The target is the PspA-associated domain-containing protein.

Target sequence: MIIRIMGEGQFDVENVDQDLLQKYDNQVEDAVNAGNEEAARTALKALHEYVTANGKAVADDYLGSSDVVIPFVDATLAEIAELLTGEGFIPDPA

Starting minibinder: SALQEKKIMKRFRKLAKEFEKFVKEAPESEELEKLKKLHKKLVKIFTKKEYESIEHALDNLDFFEYKYMRLKKKVRRAQ

Predicted complex (target, then binder):
């Protein structure tokens, strides 16, 4: 699975802890559902840091699609909500 | 580079054509209307080459594609 972080590039997360990835994703969704912009930005930053630290950066000359797009670290609640579903950014395998 | 621009333009054109067909068949929804607006913005960026970099172009292209694919999946599941 390839995730694009807007402004940062693409990351391959096939070999990360998928439950932990989903936990970070859920924290963003929970904060947005609570209407708490500060909590949502903090949770989004934590998700960014997890993906960048544990994922494999994809070379800049790769021009292919991403399976998931995560917004800029300083995105507004509205911008974050545009990319969320009832399943967060990262869809369940079911 | 000019080669990279050709590749992203080809990807954009294919996606835009696919979306135009989808709009004709998809049920009306607020999500679809927002996606149509995003598509118009994307078309402007790519046809006028108003992107600041290849990365900026890919950010916008991937953002649109991701939202489109999620809506497409929802529509398929509802049918």

All structures and binding outcomes here are computed predictions, and none has been measured experimentally.

## Trial 1: Tyr66

Tryptophan in place of the binder's Tyr66, on helix 3, is predicted to weaken binding. Tyrosine lies against target Asp67, Val68, Val69 and Leu83 and hydrogen-bonds to the backbone of Phe89. Tryptophan keeps only the Val69 and Leu83 contacts, suggesting that a larger ring without the hydroxyl fits less well. The starting design remains the current lead.

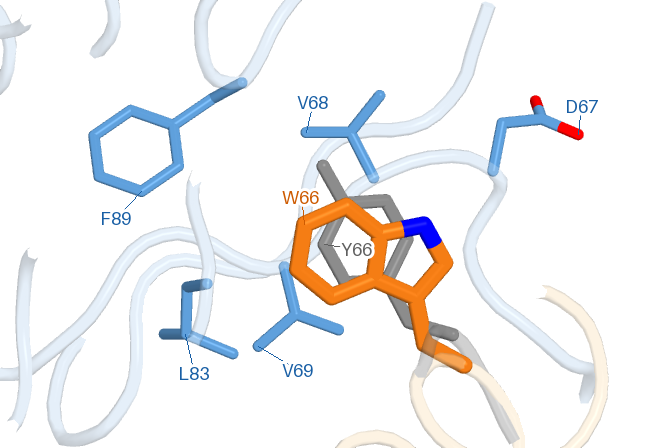
Tryptophan (orange) in place of Tyr66 (gray), with target Asp67, Val68, Val69, Leu83 and Phe89 in blue. Throughout, dashed lines are the polar contacts of just the one model drawn; only those that persist from model to model count as bonds in the text.

## Trial 2: Arg70

Lysine in place of Arg70, also on helix 3, is predicted to strengthen binding and is carried forward. Arginine hydrogen-bonds to target Thr85 and the backbones of Leu83 and Gly88. Lysine loses the packing against Thr85 but keeps those bonds and adds one to the Leu84 backbone. Its compact ammonium group may sit better among these carbonyls.

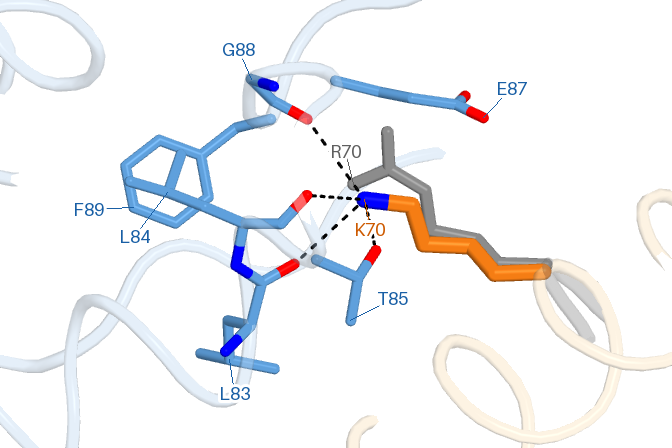
Lysine in place of Arg70, near target Leu83, Leu84, Thr85 and Gly88.

## Trial 3: Ile8 and Phe63

Together, threonine in place of Ile8 and proline in place of Phe63 are predicted to diminish binding sharply. Ile8, on helix 1, touches target Leu63, while Phe63, on helix 3, meets target Met6 and Leu83. The variant cannot be placed reliably, so its contacts are unknown. Proline may disrupt the helix, though either substitution could be responsible.

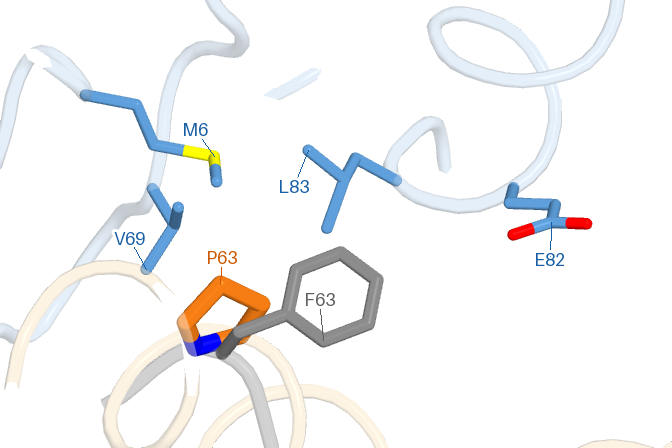
Proline in place of Phe63, with target Met6, Val69, Glu82 and Leu83.

## Trial 4: Asp59 and Lys67

With tyrosine in place of Asp59 and serine in place of Lys67, both on helix 3, binding is predicted to weaken greatly. Asp59 forms a salt bridge with target Arg4, touches Met6 and hydrogen-bonds to the Gly7 backbone. Lys67 pairs with target Glu82 and rests against Leu83. No dependable binding arrangement emerges, possibly because both charge pairs are removed.

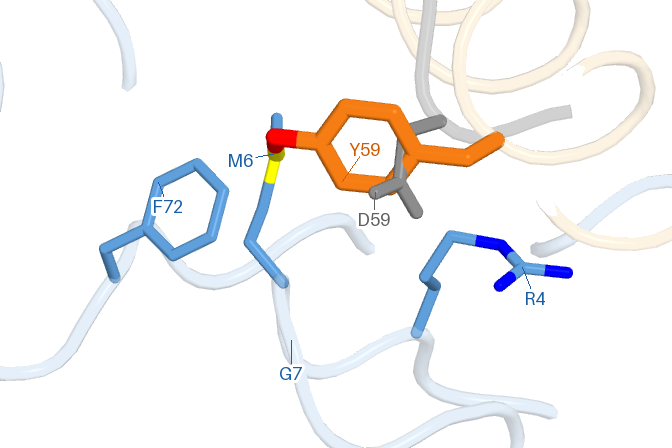
Tyrosine in place of Asp59, beside target Arg4, Met6, Gly7 and Phe72.

## Trial 5: Lys7

Glutamine in place of Lys7, on helix 1, leaves predicted binding about the same and is not kept. Both side chains lean against target Leu63, so that contact probably depends on their methylene groups more than on charge.

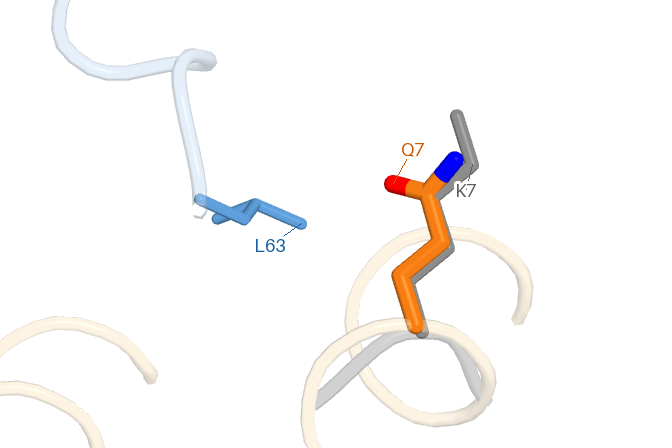
Glutamine in place of Lys7, next to target Leu63.

## Trial 6: Leu58, Asp59 and Lys67

This trial puts isoleucine in place of Leu58, leucine in place of Asp59 and histidine in place of Lys67, and is predicted to weaken binding severely. In the current lead, these helix 3 residues engage target Leu63, Arg4 and Glu82, respectively. The variant's placement is uncertain, but leucine cannot form a salt bridge and a mostly neutral histidine is unlikely to.

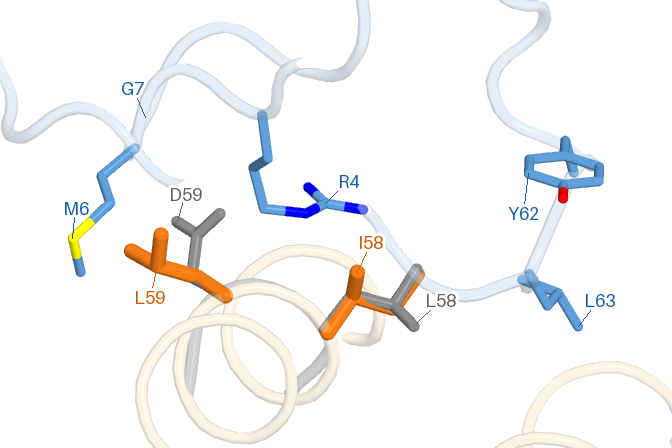
Leucine in place of Asp59 and isoleucine in place of Leu58, overlaid on the earlier design's pose near target Arg4, Met6 and Leu63.

## Trial 7: Leu58 and Lys67

Isoleucine in place of Leu58 with tyrosine in place of Lys67 is predicted to diminish binding heavily. Asp59 is intact this time, yet there is no trustworthy model of the complex. Isoleucine's branching may spoil the fit against target Leu63, or tyrosine may be too bulky beside target Glu82 and Leu83.

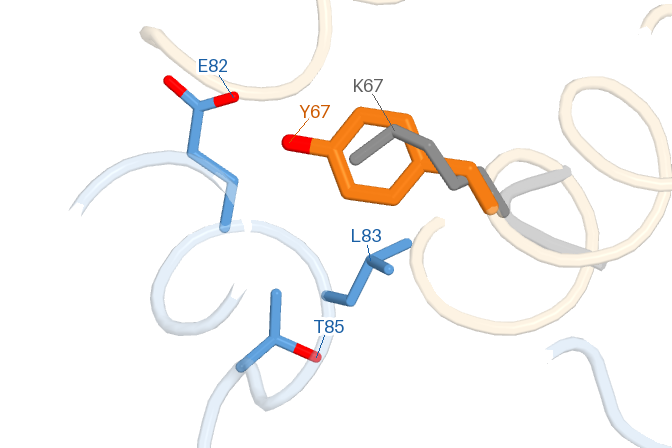
Tyrosine in place of Lys67, with target Glu82, Leu83 and Thr85.

## Trial 8: Arg11

Phenylalanine in place of Arg11, on helix 1, is predicted to weaken binding drastically. Arginine hydrogen-bonds to target Ser65 and the backbones of Leu63 and Gly64. A phenyl ring offers this loop no donors, which may explain why the variant finds no convincing position on the target.

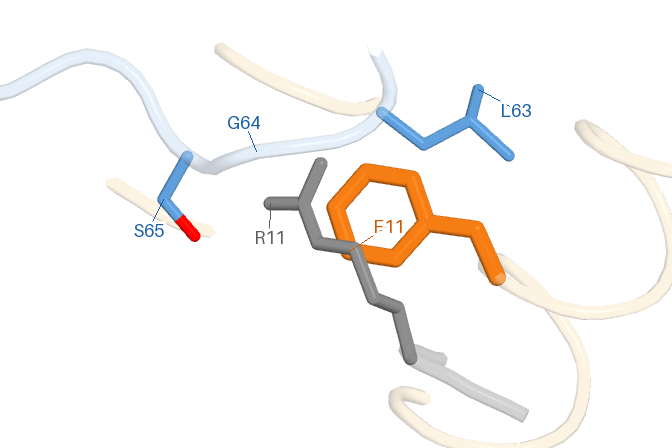
Phenylalanine in place of Arg11, alongside target Leu63, Gly64 and Ser65.

## Trial 9: Arg11, Glu65 and Lys67

Combining lysine in place of Arg11, asparagine in place of Glu65 and isoleucine in place of Lys67 is predicted to diminish binding. Lys11 still bonds to target Leu63 and Ser65 but misses Gly64. On helix 3, Asn65 loses glutamate's bond to target Ser65, and Ile67 touches target Leu83 without pairing with Glu82.

Elsewhere, binder Arg77 loses a salt bridge to target Glu87. New contacts from binder Asp62 to target Ser66 and from binder Leu71 to target Thr85 apparently do not compensate.

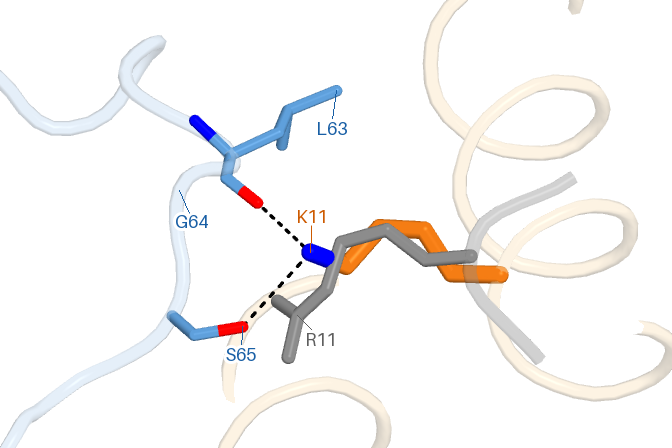
Lysine in place of Arg11, with target Leu63, Gly64 and Ser65.

## Trial 10: Phe63 and Tyr66

Binding is predicted to weaken with methionine in place of Phe63 and tryptophan in place of Tyr66. Methionine preserves the contacts with target Met6 and Leu83. Tryptophan touches target Phe89 but loses the hydrogen bond to it and the contact with Leu83. Binder Lys70 also lets go of the target's Leu83 and Leu84 backbones, hinting that the larger ring disturbs its neighbor.

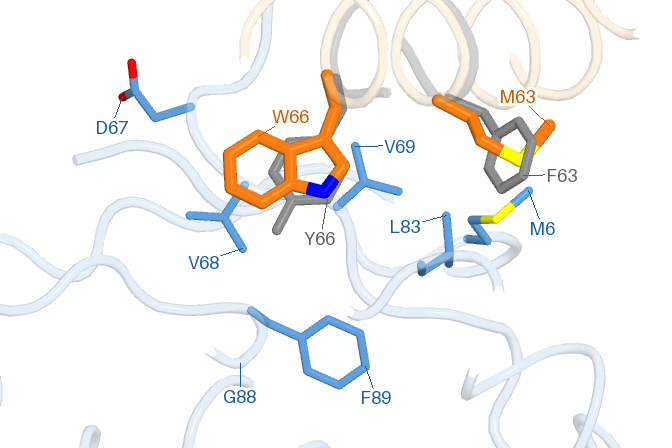
Tryptophan in place of Tyr66 and methionine in place of Phe63, near target Met6, Val69, Leu83 and Phe89.

## Trial 11: Ile8, Glu55 and Phe63

Aspartate in place of Ile8, tryptophan in place of Glu55 and histidine in place of Phe63 are together predicted to diminish binding steeply. Glu55, on helix 3, only grazes the target around Arg4 and Gly7, while the other two make hydrophobic contacts. The new contacts cannot be assigned, but a charge beside target Leu63 is one plausible cost.

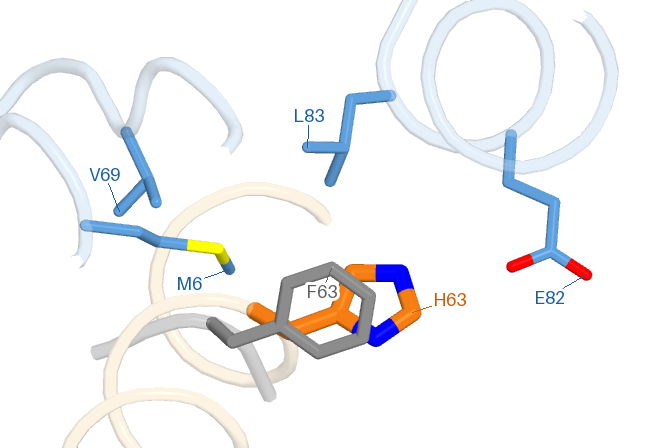
Histidine in place of Phe63, with target Met6, Val69, Glu82 and Leu83.

## Trial 12: Asn60 and Phe63

Leucine in place of Asn60 plus alanine in place of Phe63 is predicted to boost binding, and both helix 3 substitutions join the current lead. Position 60 has no consistent target contact before or after. Alanine only brushes target Met6 and Val69, whereas phenylalanine rests against Met6 and Leu83. The contacts do not explain the gain.

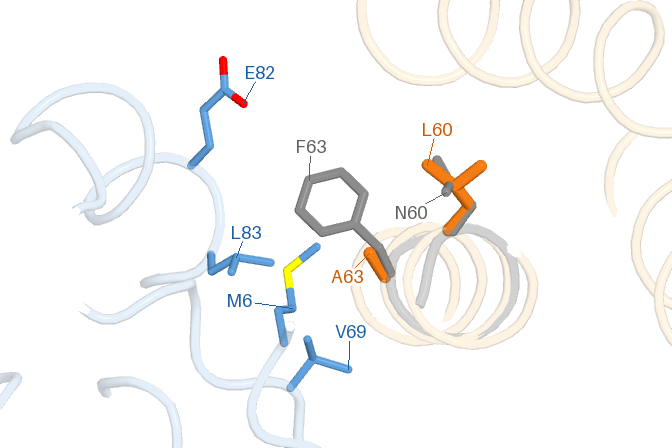
Alanine in place of Phe63 and leucine in place of Asn60, with target Met6, Val69, Glu82 and Leu83.

## Trial 13: Asp59, Asp62 and Lys67

Putting serine in place of Asp59, leucine in place of Asp62 and aspartate in place of Lys67 is predicted to weaken binding greatly. Both original aspartates pair with target Arg4 from helix 3, and Asp62 also bonds to target Ser66. The variant has no reliable placement, perhaps because Arg4 loses both partners while an acid now faces target Glu82.

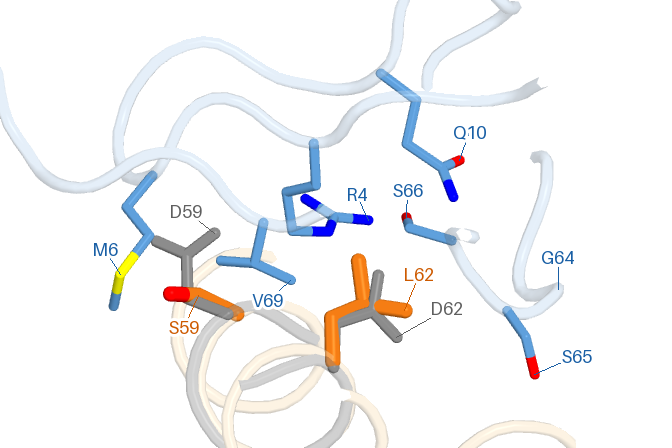
Leucine in place of Asp62 and serine in place of Asp59, overlaid on the earlier design's pose near target Arg4, Met6 and Ser66.

## Trial 14: Lys7

Glutamine in place of Lys7, now tried on the updated lead, makes no appreciable difference to predicted binding. Either residue again touches target Leu63, and lysine stays.

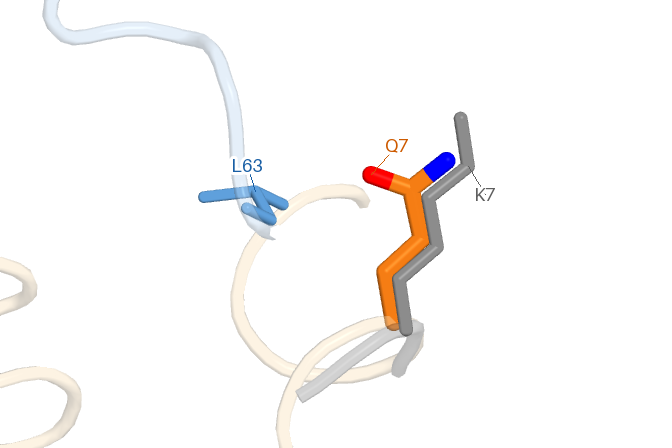
Glutamine in place of Lys7, shown with target Leu63.

## Trial 15: Glu25, Leu38 and Lys67

Glutamine in place of Glu25, lysine in place of Leu38 and leucine in place of Lys67 are jointly predicted to strengthen binding, and all are carried forward. Leu67 keeps the contact with target Leu83 but gives up the salt bridge to Glu82. Lys38 now makes that bridge from helix 2, where leucine has no lasting target contact. Position 25, on helix 1, stays out of the interface.

Dividing the charged and hydrophobic roles between two residues may be what helps, although no substitution is tested alone.

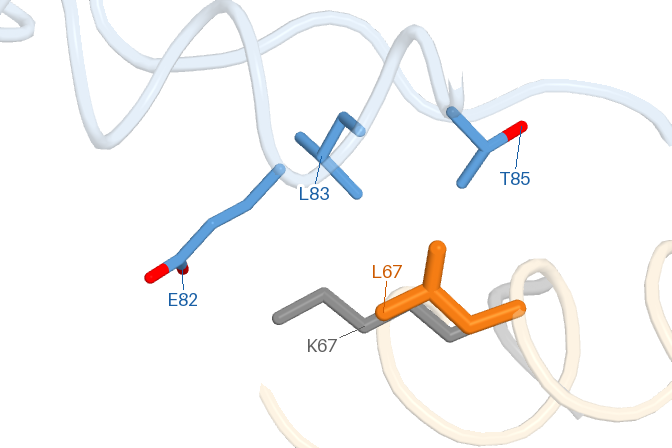
Leucine in place of Lys67, beside target Glu82, Leu83 and Thr85.

## Trial 16: Leu58

Aspartate in place of Leu58 is predicted to diminish binding severely. Leucine nestles against target Leu63, and the variant cannot be positioned with confidence. Burying a carboxylate against that hydrophobic side chain would probably be costly.

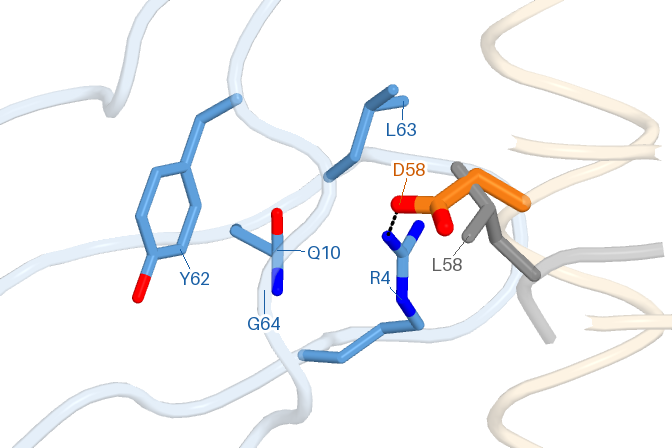
Aspartate in place of Leu58, near target Arg4, Tyr62, Leu63 and Gly64.

## Trial 17: Asp62

With glutamate in place of Asp62, binding is predicted to weaken sharply. Glutamate keeps the bridge to target Arg4 and the bond to Ser66, and adds contacts with Ser65 and the Ser66 backbone. However, binder Arg11, Glu55 and Leu58 lose their contacts with target Gly64, Gly7 and Leu63, respectively. The extra methylene may shift the binder enough to outweigh the local gains.

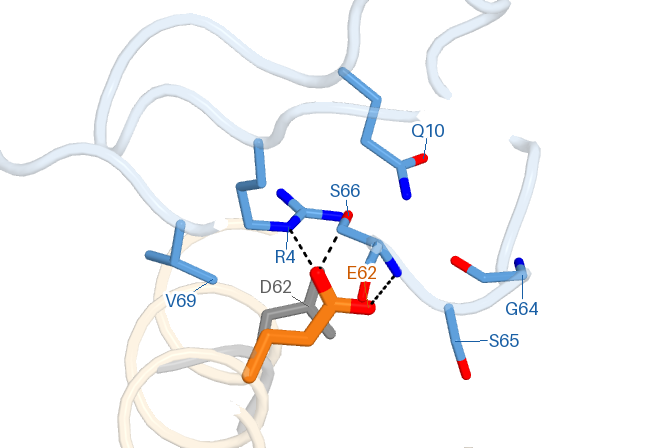
Glutamate in place of Asp62, with target Arg4, Gly64, Ser65 and Ser66.

## What this target wants

The best design comes from trial 15 and is predicted to bind far more strongly than the start. It carries Gln25, Lys38, Leu60, Ala63, Leu67 and Lys70.

Final sequence: SALQEKKIMKRFRKLAKEFEKFVKQAPESEELEKLKKKHKKLVKIFTKKEYESIEHALDLLDAFEYLYMKLKKKVRRAQ

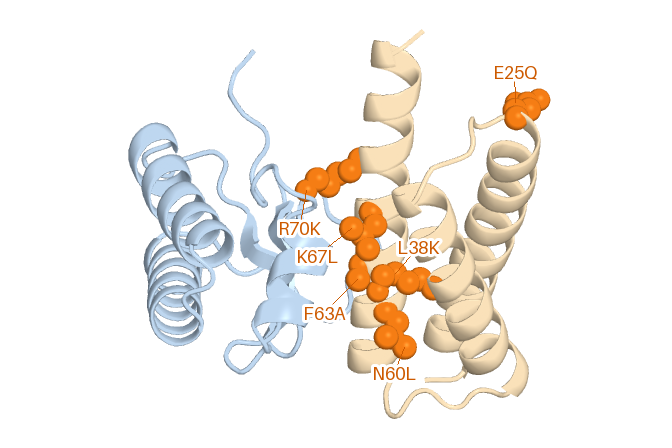
The final complex, with the target pale blue, the binder pale orange and side chains that differ from the start as orange spheres.

The predictions favor a binder that surrounds target Leu63 with nonpolar surface from Ile8, Leu58 and the stems of Gln4 and Lys7, while Arg11 and Glu65 hydrogen-bond to the same target loop. Opposite target Arg4, they favor aspartates at binder positions 59 and 62. Around target Leu83, they favor tyrosine at 66 for packing and a backbone bond, and lysine at 70 for the carbonyls. Leucine suits position 67 when Lys38 pairs with target Glu82, and alanine suffices at 63, at least alongside Leu60.

The clearest things to avoid, each predicted to weaken binding on its own, are phenylalanine at 11, aspartate at 58, glutamate at 62 and tryptophan at 66. Replacing Asp59, removing Lys67 without adding another partner for target Glu82, and placing proline or histidine at 63 also look unfavorable, though that evidence comes only from combined substitutions.